# Side-chain replacements in a minibinder against a MobA-like protein

The binder covers a surface built from helices, strands and loops, with exposed hydrophobic side chains bordered by arginines. This surface belongs to a MobA-like NTP transferase domain-containing protein from Halobacteria. All structures and effects on binding described here come from computational prediction, not from experiments.

Target sequence: MCGGRGTRLDTEKEKPLYPVAGRPMVDFVLDALDASRVDSVTAAVTPATPDTAAHLDAHPADVDLLETPGAGYVADLGVALDAVDSPVLTVAADLPLLDAIAVDRVLALSVTDSVQVCVPAALKRRLGASADTTYERDGRELAPTGVNVVADADTETMHLSYDARYAVNVNRRTDAALAEALL

Starting minibinder, 67 residues: PRPVDVFRRDLGWLLPRLEDGYLKAALQDALDEAERREWTSDQISDMLDGVYETEPTEADLEAFRAR

A model of the two together, with the target as the first chain:
């Protein structure tokens, strides 16, 4: 999912192109997916991210581009899910610490149920990462990571992980600095 | 696999990237205690969340330095 203008990053760049360690952060996610067991990669882009679309089209990895309307994350995700076969792994473009090992662990969780990968909000905050969206479950404050499996089943499970490779979504310059320090 | 082995795997990427200091030691100690006591996944999660939520006191830092 490659939407966004990077407003909280104080940049004129599109969010997926914001540099982490001198590289566009979307490239870290592409490298992770390309090295993982996924069969193919589709990048959902919007009218707000034309430079990201051009970057992905020029990228040596084999990435299919899918245009989505830019009507918000949920609506754009719905369009993307209709265009691909399930089950599908969905990954936010703002996870520069994600690697193929972490991707393959999510792929191993289920073939039948949808899965939402969460980390403890306390983990994110202790590392100094942003934790803007959280919810409580079973007495724990959890942060969704932007890593999900979407399957045909009506049921969705939450997978709680203590792996920090899922835990640094880059929304602010301090998140990018944290990602650079841990790379 | 034992519950602690899953958590050691999950923390295995982060631990070597942390600077030597209180947090790294506290995470390692929590995993060692969980293994010795054969804690369940819920017990390990509760302990790790506690480590992440708690700023060390001066007494905690002094105990760490005495190692």
């Amino acid at each position: 999912m490659c939407g966004g203008r990077g407003t909280r990053l104080d940049t004129e760049k599109e969010k997926p192109l914001y540099p982490v360690a001198g590289r566009p952060m979307v490239d870290f996610v592409l490298d992770a997916l390309d090295a993982s067991r996924v069969d193919s990669v589709t990048a959902a882009v919007t009218p707000a991210t034309p430079d990201t679309a051009a970057h992905l089209d020029a990228h040596p990895a084999d990435v299919d581009l899918l245009e989505t309307p830019g009507a918000g994350y949920v609506a754009d995700l719905g369009v993307a899910l209709d265009a691909v076969d399930s089950p599908v792994l969905t990954v936010a473009a703002d996870l520069p610490l994600l690697d193929a090992i972490a991707v393959d662990r999510v792929l191993a969780l289920s073939v039948t149920d949808s899965v939402q990968v969460c980390v403890p909000a306390a983990l994110k905050r202790r590392l100094g990462a942003s934790a803007d969206t959280t919810y409580e479950r079973d007495g724990r404050e959890l942060a969704p990571t932007g890593v999900n499996v979407v399957a045909d089943a009506d049921t969705e499970t939450m997978h709680l992980s203590y792996d920090a490779r899922y835990a640094v979504n880059v929304n602010r310059r301090t998140d990018a600095a944290l990602a650079e320090a841990l790379l | 696999p034992r519950p602690v082995d899953v958590f050691r795997r999950d923390l295995g990427w982060l631990l070597p990237r942390l600077e030597d200091g209180y947090l790294k030691a506290a995470l390692q100690d929590a995993l060692d205690e969980a293994e010795r006591r054969e804690w369940t996944s819920d017990q390990i999660s509760d302990m790790l969340d506690g480590v992440y939520e708690t700023e060390p006191t001066e007494a905690d830092l002094e105990a760490f330095r005495a190692r």

The binder's first helix lies against target Tyr162, Asp163 and a patch that includes Leu97, Leu127, Ala164 and Leu182. Its third helix runs from target Arg140 past Tyr162 to Ala122, Leu123 and Arg126. Each design makes one replacement in the reference, the best binder up to that point, and is compared with it.

## The helices around target Tyr162

D10Y replaces an aspartate in the binder's first helix that packs against target Tyr162 and Asp163, close to the latter's negative charge. The design underperforms in silico. The tyrosine hydrogen-bonds to the backbone of target Tyr162 and Ala164, but binder Phe7 loses Tyr162 and binder Arg9 leaves target Arg105. Accommodating the ring probably shifts the helix, outweighing the new bonds.

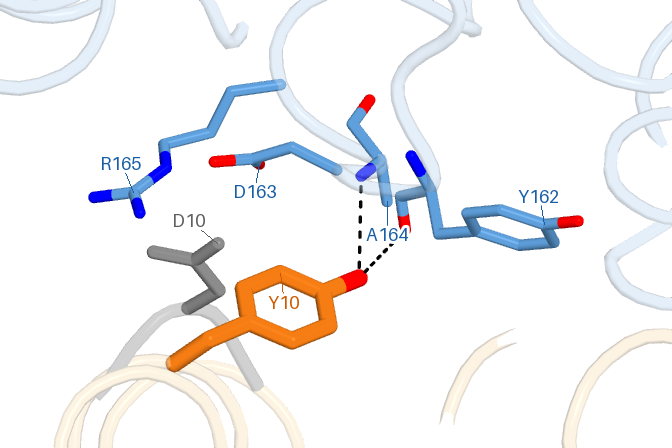
D10Y near target Tyr162, Asp163, Ala164 and Arg165, with the old binder laid onto the new pose, the old side chain gray, the new one orange and target residues blue. These views use one predicted model apiece and draw its polar contacts as dashes; only those that persist from model to model count as bonds in the text.

S45A removes a hydroxyl from the third helix, where binder Ser45 packs on target Tyr162 and hydrogen-bonds to it through both side chain and backbone. Predicted affinity is essentially unchanged, and serine stays. Alanine keeps the packing and the backbone bond, suggesting that the hydroxyl adds little.

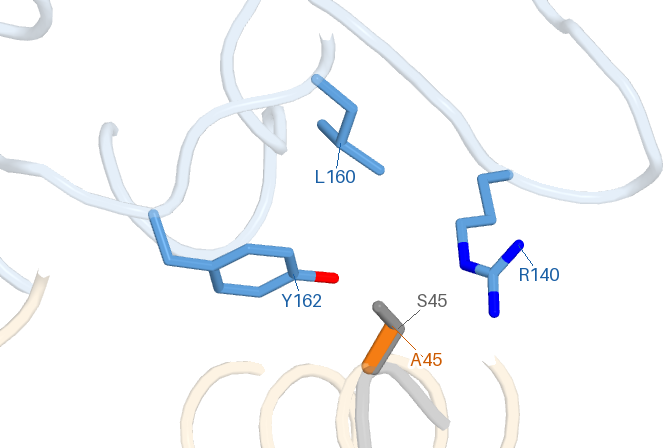
S45A beside target Arg140, Leu160 and Tyr162.

D10H puts a smaller, largely neutral ring in place of the aspartate next to target Tyr162 and Asp163. This replacement is predicted to diminish binding. Histidine still touches both residues, but binder Trp13 loses target Leu182, while binder Ser45 loses its side-chain bond to Tyr162 and binder Tyr52 its packing there. A ring at this position again appears to unsettle other contacts, despite relieving the charge repulsion.

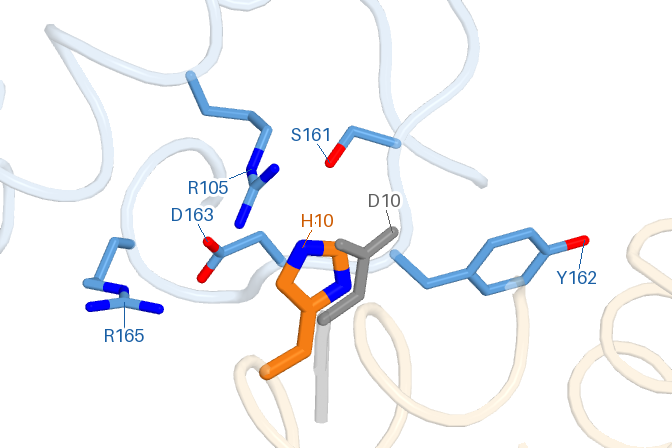
D10H with target Arg105, Ser161, Tyr162, Asp163 and Arg165.

S45D introduces a negative charge at the serine bonded to target Tyr162. The design underperforms by a wide margin in silico. Aspartate still packs on Tyr162 but forms neither hydrogen bond; binder Phe7 and Asp10 lose Tyr162, and binder Trp13 loses Leu182. A short carboxylate may be costly to bury against the ring, especially on a helix already carrying Asp42, Asp46 and Asp49.

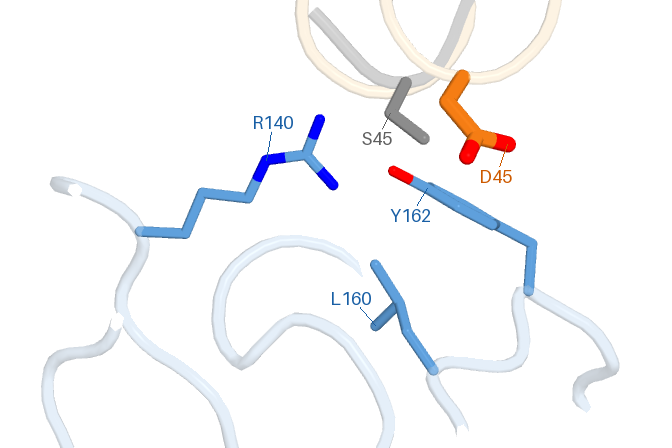
S45D beside target Arg140, Leu160 and Tyr162.

L11R changes a leucine in the first helix that only grazes target Tyr162. It is expected to reduce affinity sharply. The model finds no reliable placement for this binder, so new contacts cannot be assessed. Leucine may support the binder's own hydrophobic packing, which a charged side chain would disrupt.

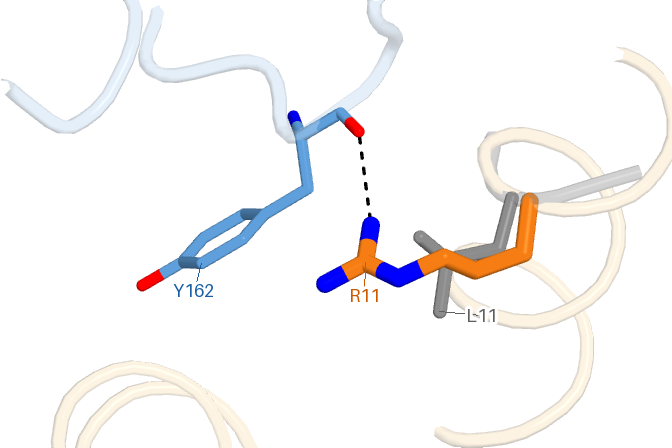
L11R near target Tyr162.

## The amino terminus and the Arg126 side

P1Q replaces the binder's first residue, a proline with no persistent target contact. The design outperforms the starting binder in silico and becomes the reference. Glutamine makes no lasting contact either, so the interface does not explain the gain.

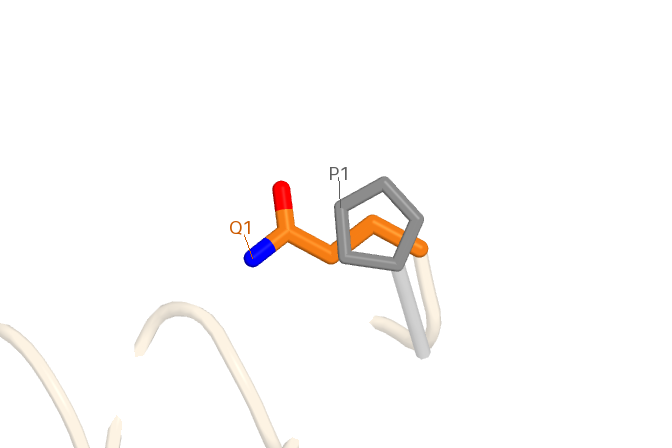
P1Q, with no target residue close enough to be drawn.

Y52F removes the hydroxyl from a third-helix tyrosine that packs against target Ala122, Leu123, Arg126 and Tyr162. The replacement is predicted to boost binding, and the reference now carries P1Q+Y52F. Phenylalanine retains that packing, and the backbones of binder residues 51 and 52 gain hydrogen bonds to Arg126. This arginine trades its salt bridge with binder Glu55 for one with binder Asp20, while Tyr162 gains packing from binder Leu11 and loses it from Asp49. The less polar ring probably settles more easily among these largely hydrophobic neighbors.

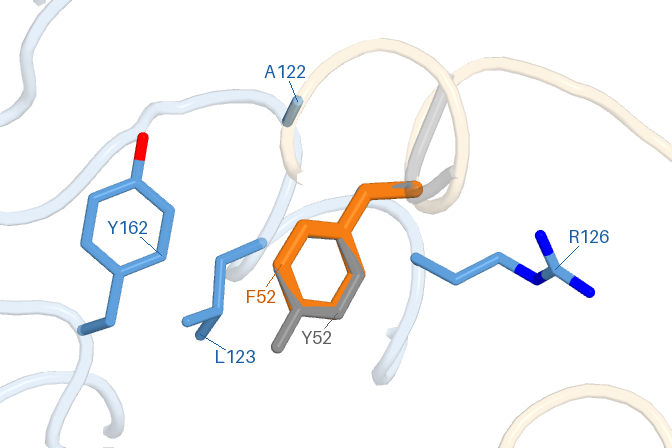
Y52F among target Ala122, Leu123, Arg126 and Tyr162.

L18I alters the branching of a binder loop residue that lightly brushes target Leu127. No appreciable change in affinity is expected, and leucine is retained. Isoleucine has no stable target contact, and binder Leu14 loses target Leu182. The position appears too peripheral for this modest change to matter much.

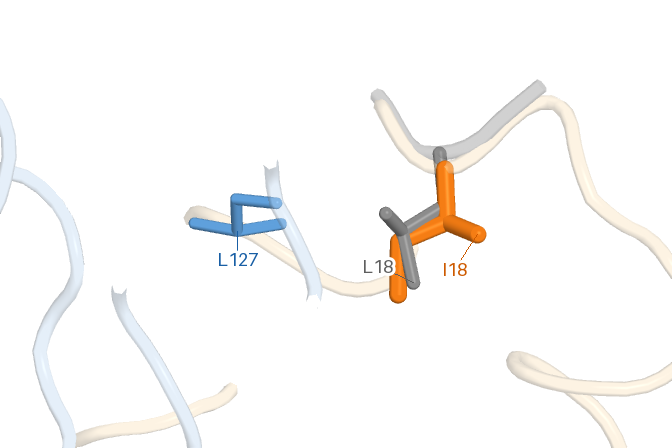
L18I near target Leu127.

E55M replaces a binder loop glutamate, now only in marginal contact with target Arg126, with a long, uncharged side chain. Binding is predicted to diminish. Methionine likewise just grazes Arg126, and binder Leu14 loses Leu182. That same loss accompanies L18I without a penalty, so the contacts leave this result unexplained.

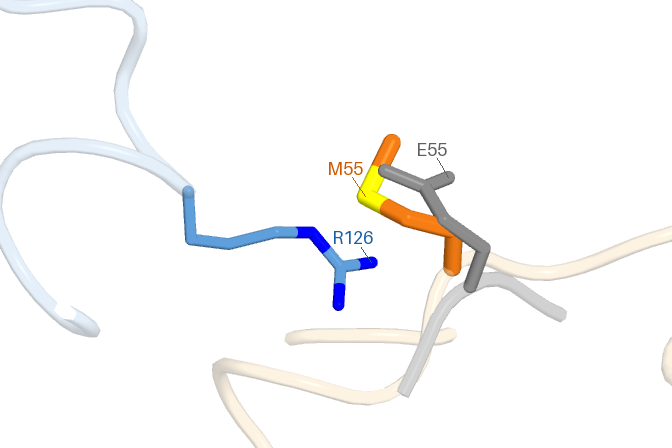
E55M near target Arg126.

## Positions along the edge of the interface

D10E lengthens the acidic side chain that lies against target Tyr162 and Asp163. In silico the design performs on a par with the reference and is not adopted. Glutamate reaches target Ser161 and hydrogen-bonds to the Tyr162 backbone, but the salt bridge from binder Asp42 to target Arg140 and the backbone bond from Phe52 to Arg126 disappear. These changes may cancel, and a flexible acid seems easier to accommodate here than either ring.

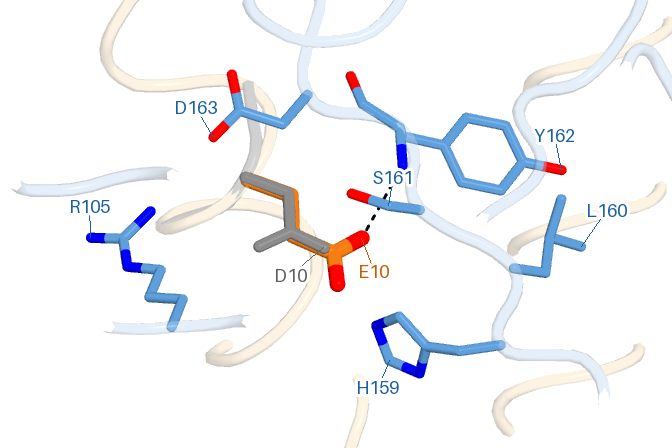
D10E with target Arg105, His159, Leu160, Ser161, Tyr162 and Asp163.

E55V places a short, branched side chain at the glutamate that skims target Arg126. Affinity is expected to stay about level, so the reference is unchanged. Valine makes no sustained target contact. Because it also removes the negative charge, charge loss alone is unlikely to account for the methionine result.

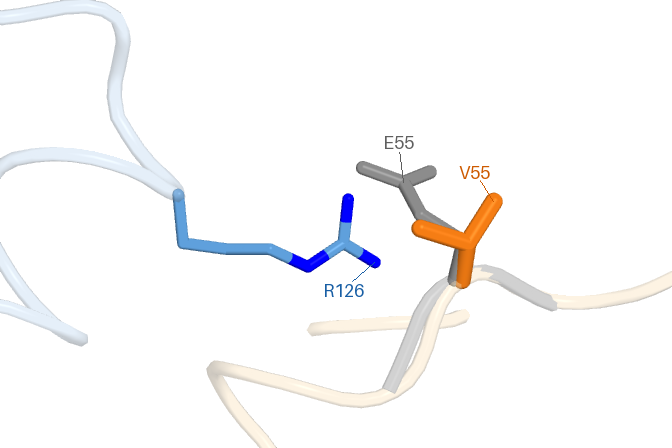
E55V near target Arg126.

V51I enlarges a third-helix valine whose backbone hydrogen-bonds to target Arg126. The design neither outperforms nor underperforms in silico, and valine stays. Isoleucine preserves the bond, although neighboring Phe52 loses its own. A contact made through the backbone plausibly depends little on an added methylene group.

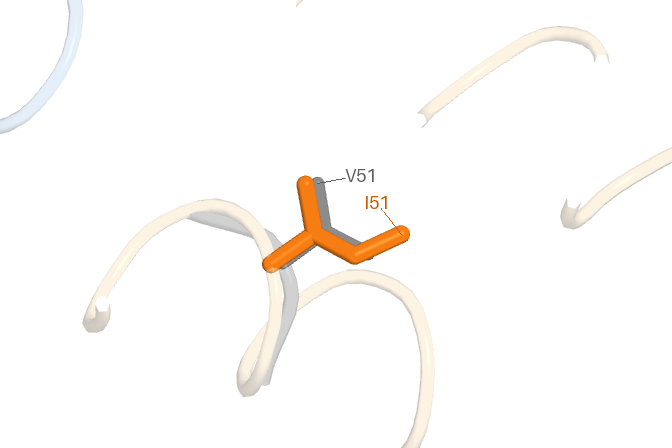
V51I, with no target residue close enough to be drawn.

S45R puts a long, positively charged side chain at the serine that packs on and bonds to target Tyr162. Binding is predicted to remain similar, and the replacement is not kept. Arginine packs on target Arg140 and Tyr162 but lacks serine's hydrogen bonds; the Asp42 salt bridge and the Phe52 backbone bond are also lost. Its reach may let the charge escape to solvent. Tolerance of both alanine and arginine suggests that aspartate's penalty comes from its short, acidic side chain more than from missing bonds.

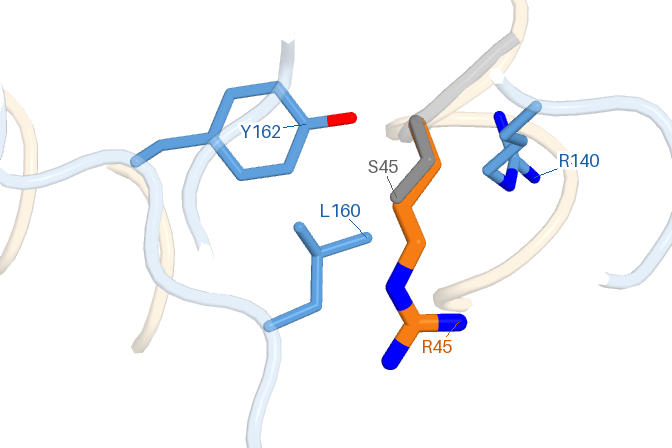
S45R beside target Arg140, Leu160 and Tyr162.

## The binder's aromatic contacts

F52E substitutes an acid for the ring that packs on target Ala122, Leu123, Arg126 and Tyr162 and whose backbone bonds to Arg126. A large reduction in affinity is expected. Glutamate makes only a glancing contact with Arg126, binder Leu11 loses Tyr162, and the salt bridges from binder Asp20 and Asp42 break. Binder Asp10 gains hydrogen bonds to target Ser161 and Tyr162, and binder Leu23 reaches Leu127, but these apparently cannot make up for the missing ring.

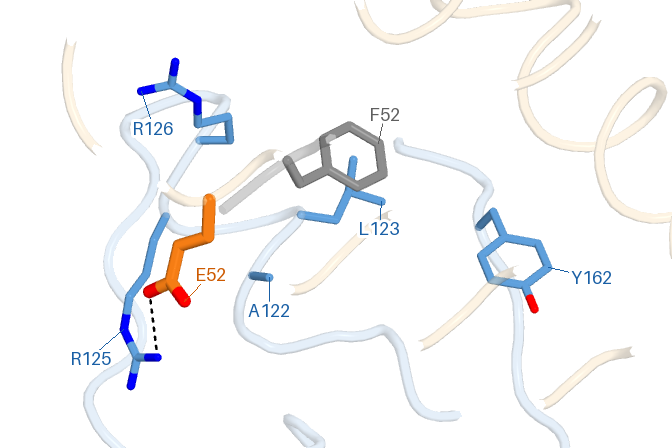
F52E with target Ala122, Leu123, Arg125, Arg126 and Tyr162.

W13Q replaces the first-helix tryptophan that rests on target Leu97, Ala164, Arg165 and Leu182. The design strongly underperforms in silico. Glutamine touches only Asp163 and Arg165, binder Leu14 loses Leu182, and binder Ser45 loses its packing and backbone bond with Tyr162. The broad indole probably covers this hydrophobic patch and steadies the whole pose in a way that a smaller polar side chain cannot.

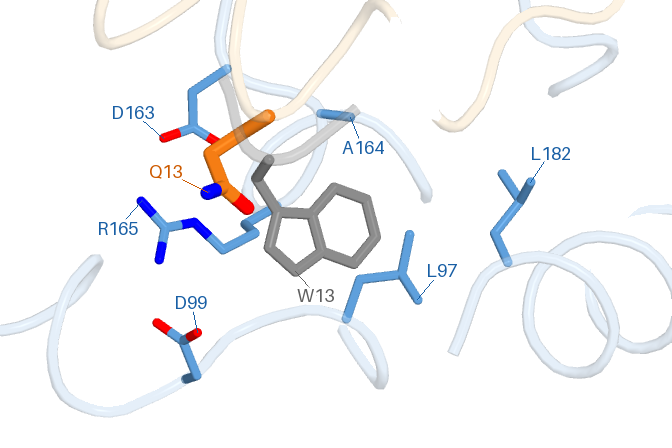
W13Q with target Leu97, Asp99, Asp163, Ala164, Arg165 and Leu182.

## What the predictions favor on this surface

The best design carries P1Q+Y52F. It far outperforms the starting binder in silico, and its interface is modelled with confidence.

Final sequence: QRPVDVFRRDLGWLLPRLEDGYLKAALQDALDEAERREWTSDQISDMLDGVFETEPTEADLEAFRAR

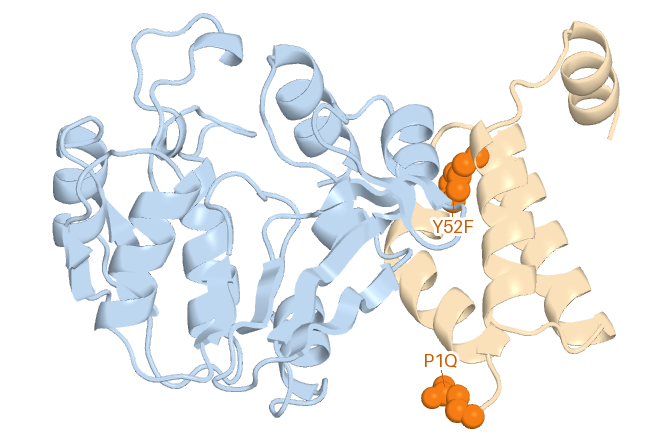
The final complex, with the target pale blue, the binder pale orange and side chains that differ from the start as orange spheres.

The predictions favor two aromatic anchors on the binder: tryptophan at position 13 over target Leu97, Ala164 and Leu182, and phenylalanine in preference to tyrosine at position 52, against Ala122, Leu123, Arg126 and Tyr162. Binder Leu11 is best kept, joining Phe7 and Leu48 around target Tyr162. Position 10 suits aspartate or glutamate, and position 45 accepts serine, alanine or arginine. Glutamine is favored over proline at position 1 for reasons the contacts do not reveal.

At the rim, binder Asp20 pairs with target Arg126, and Asp42 and Asp46 pair with Arg140, although these acids are not tested by replacement. The predictions argue most strongly against glutamine at 13, glutamate at 52, arginine at 11 and aspartate at 45, and also against tyrosine or histidine at 10 and methionine at 55.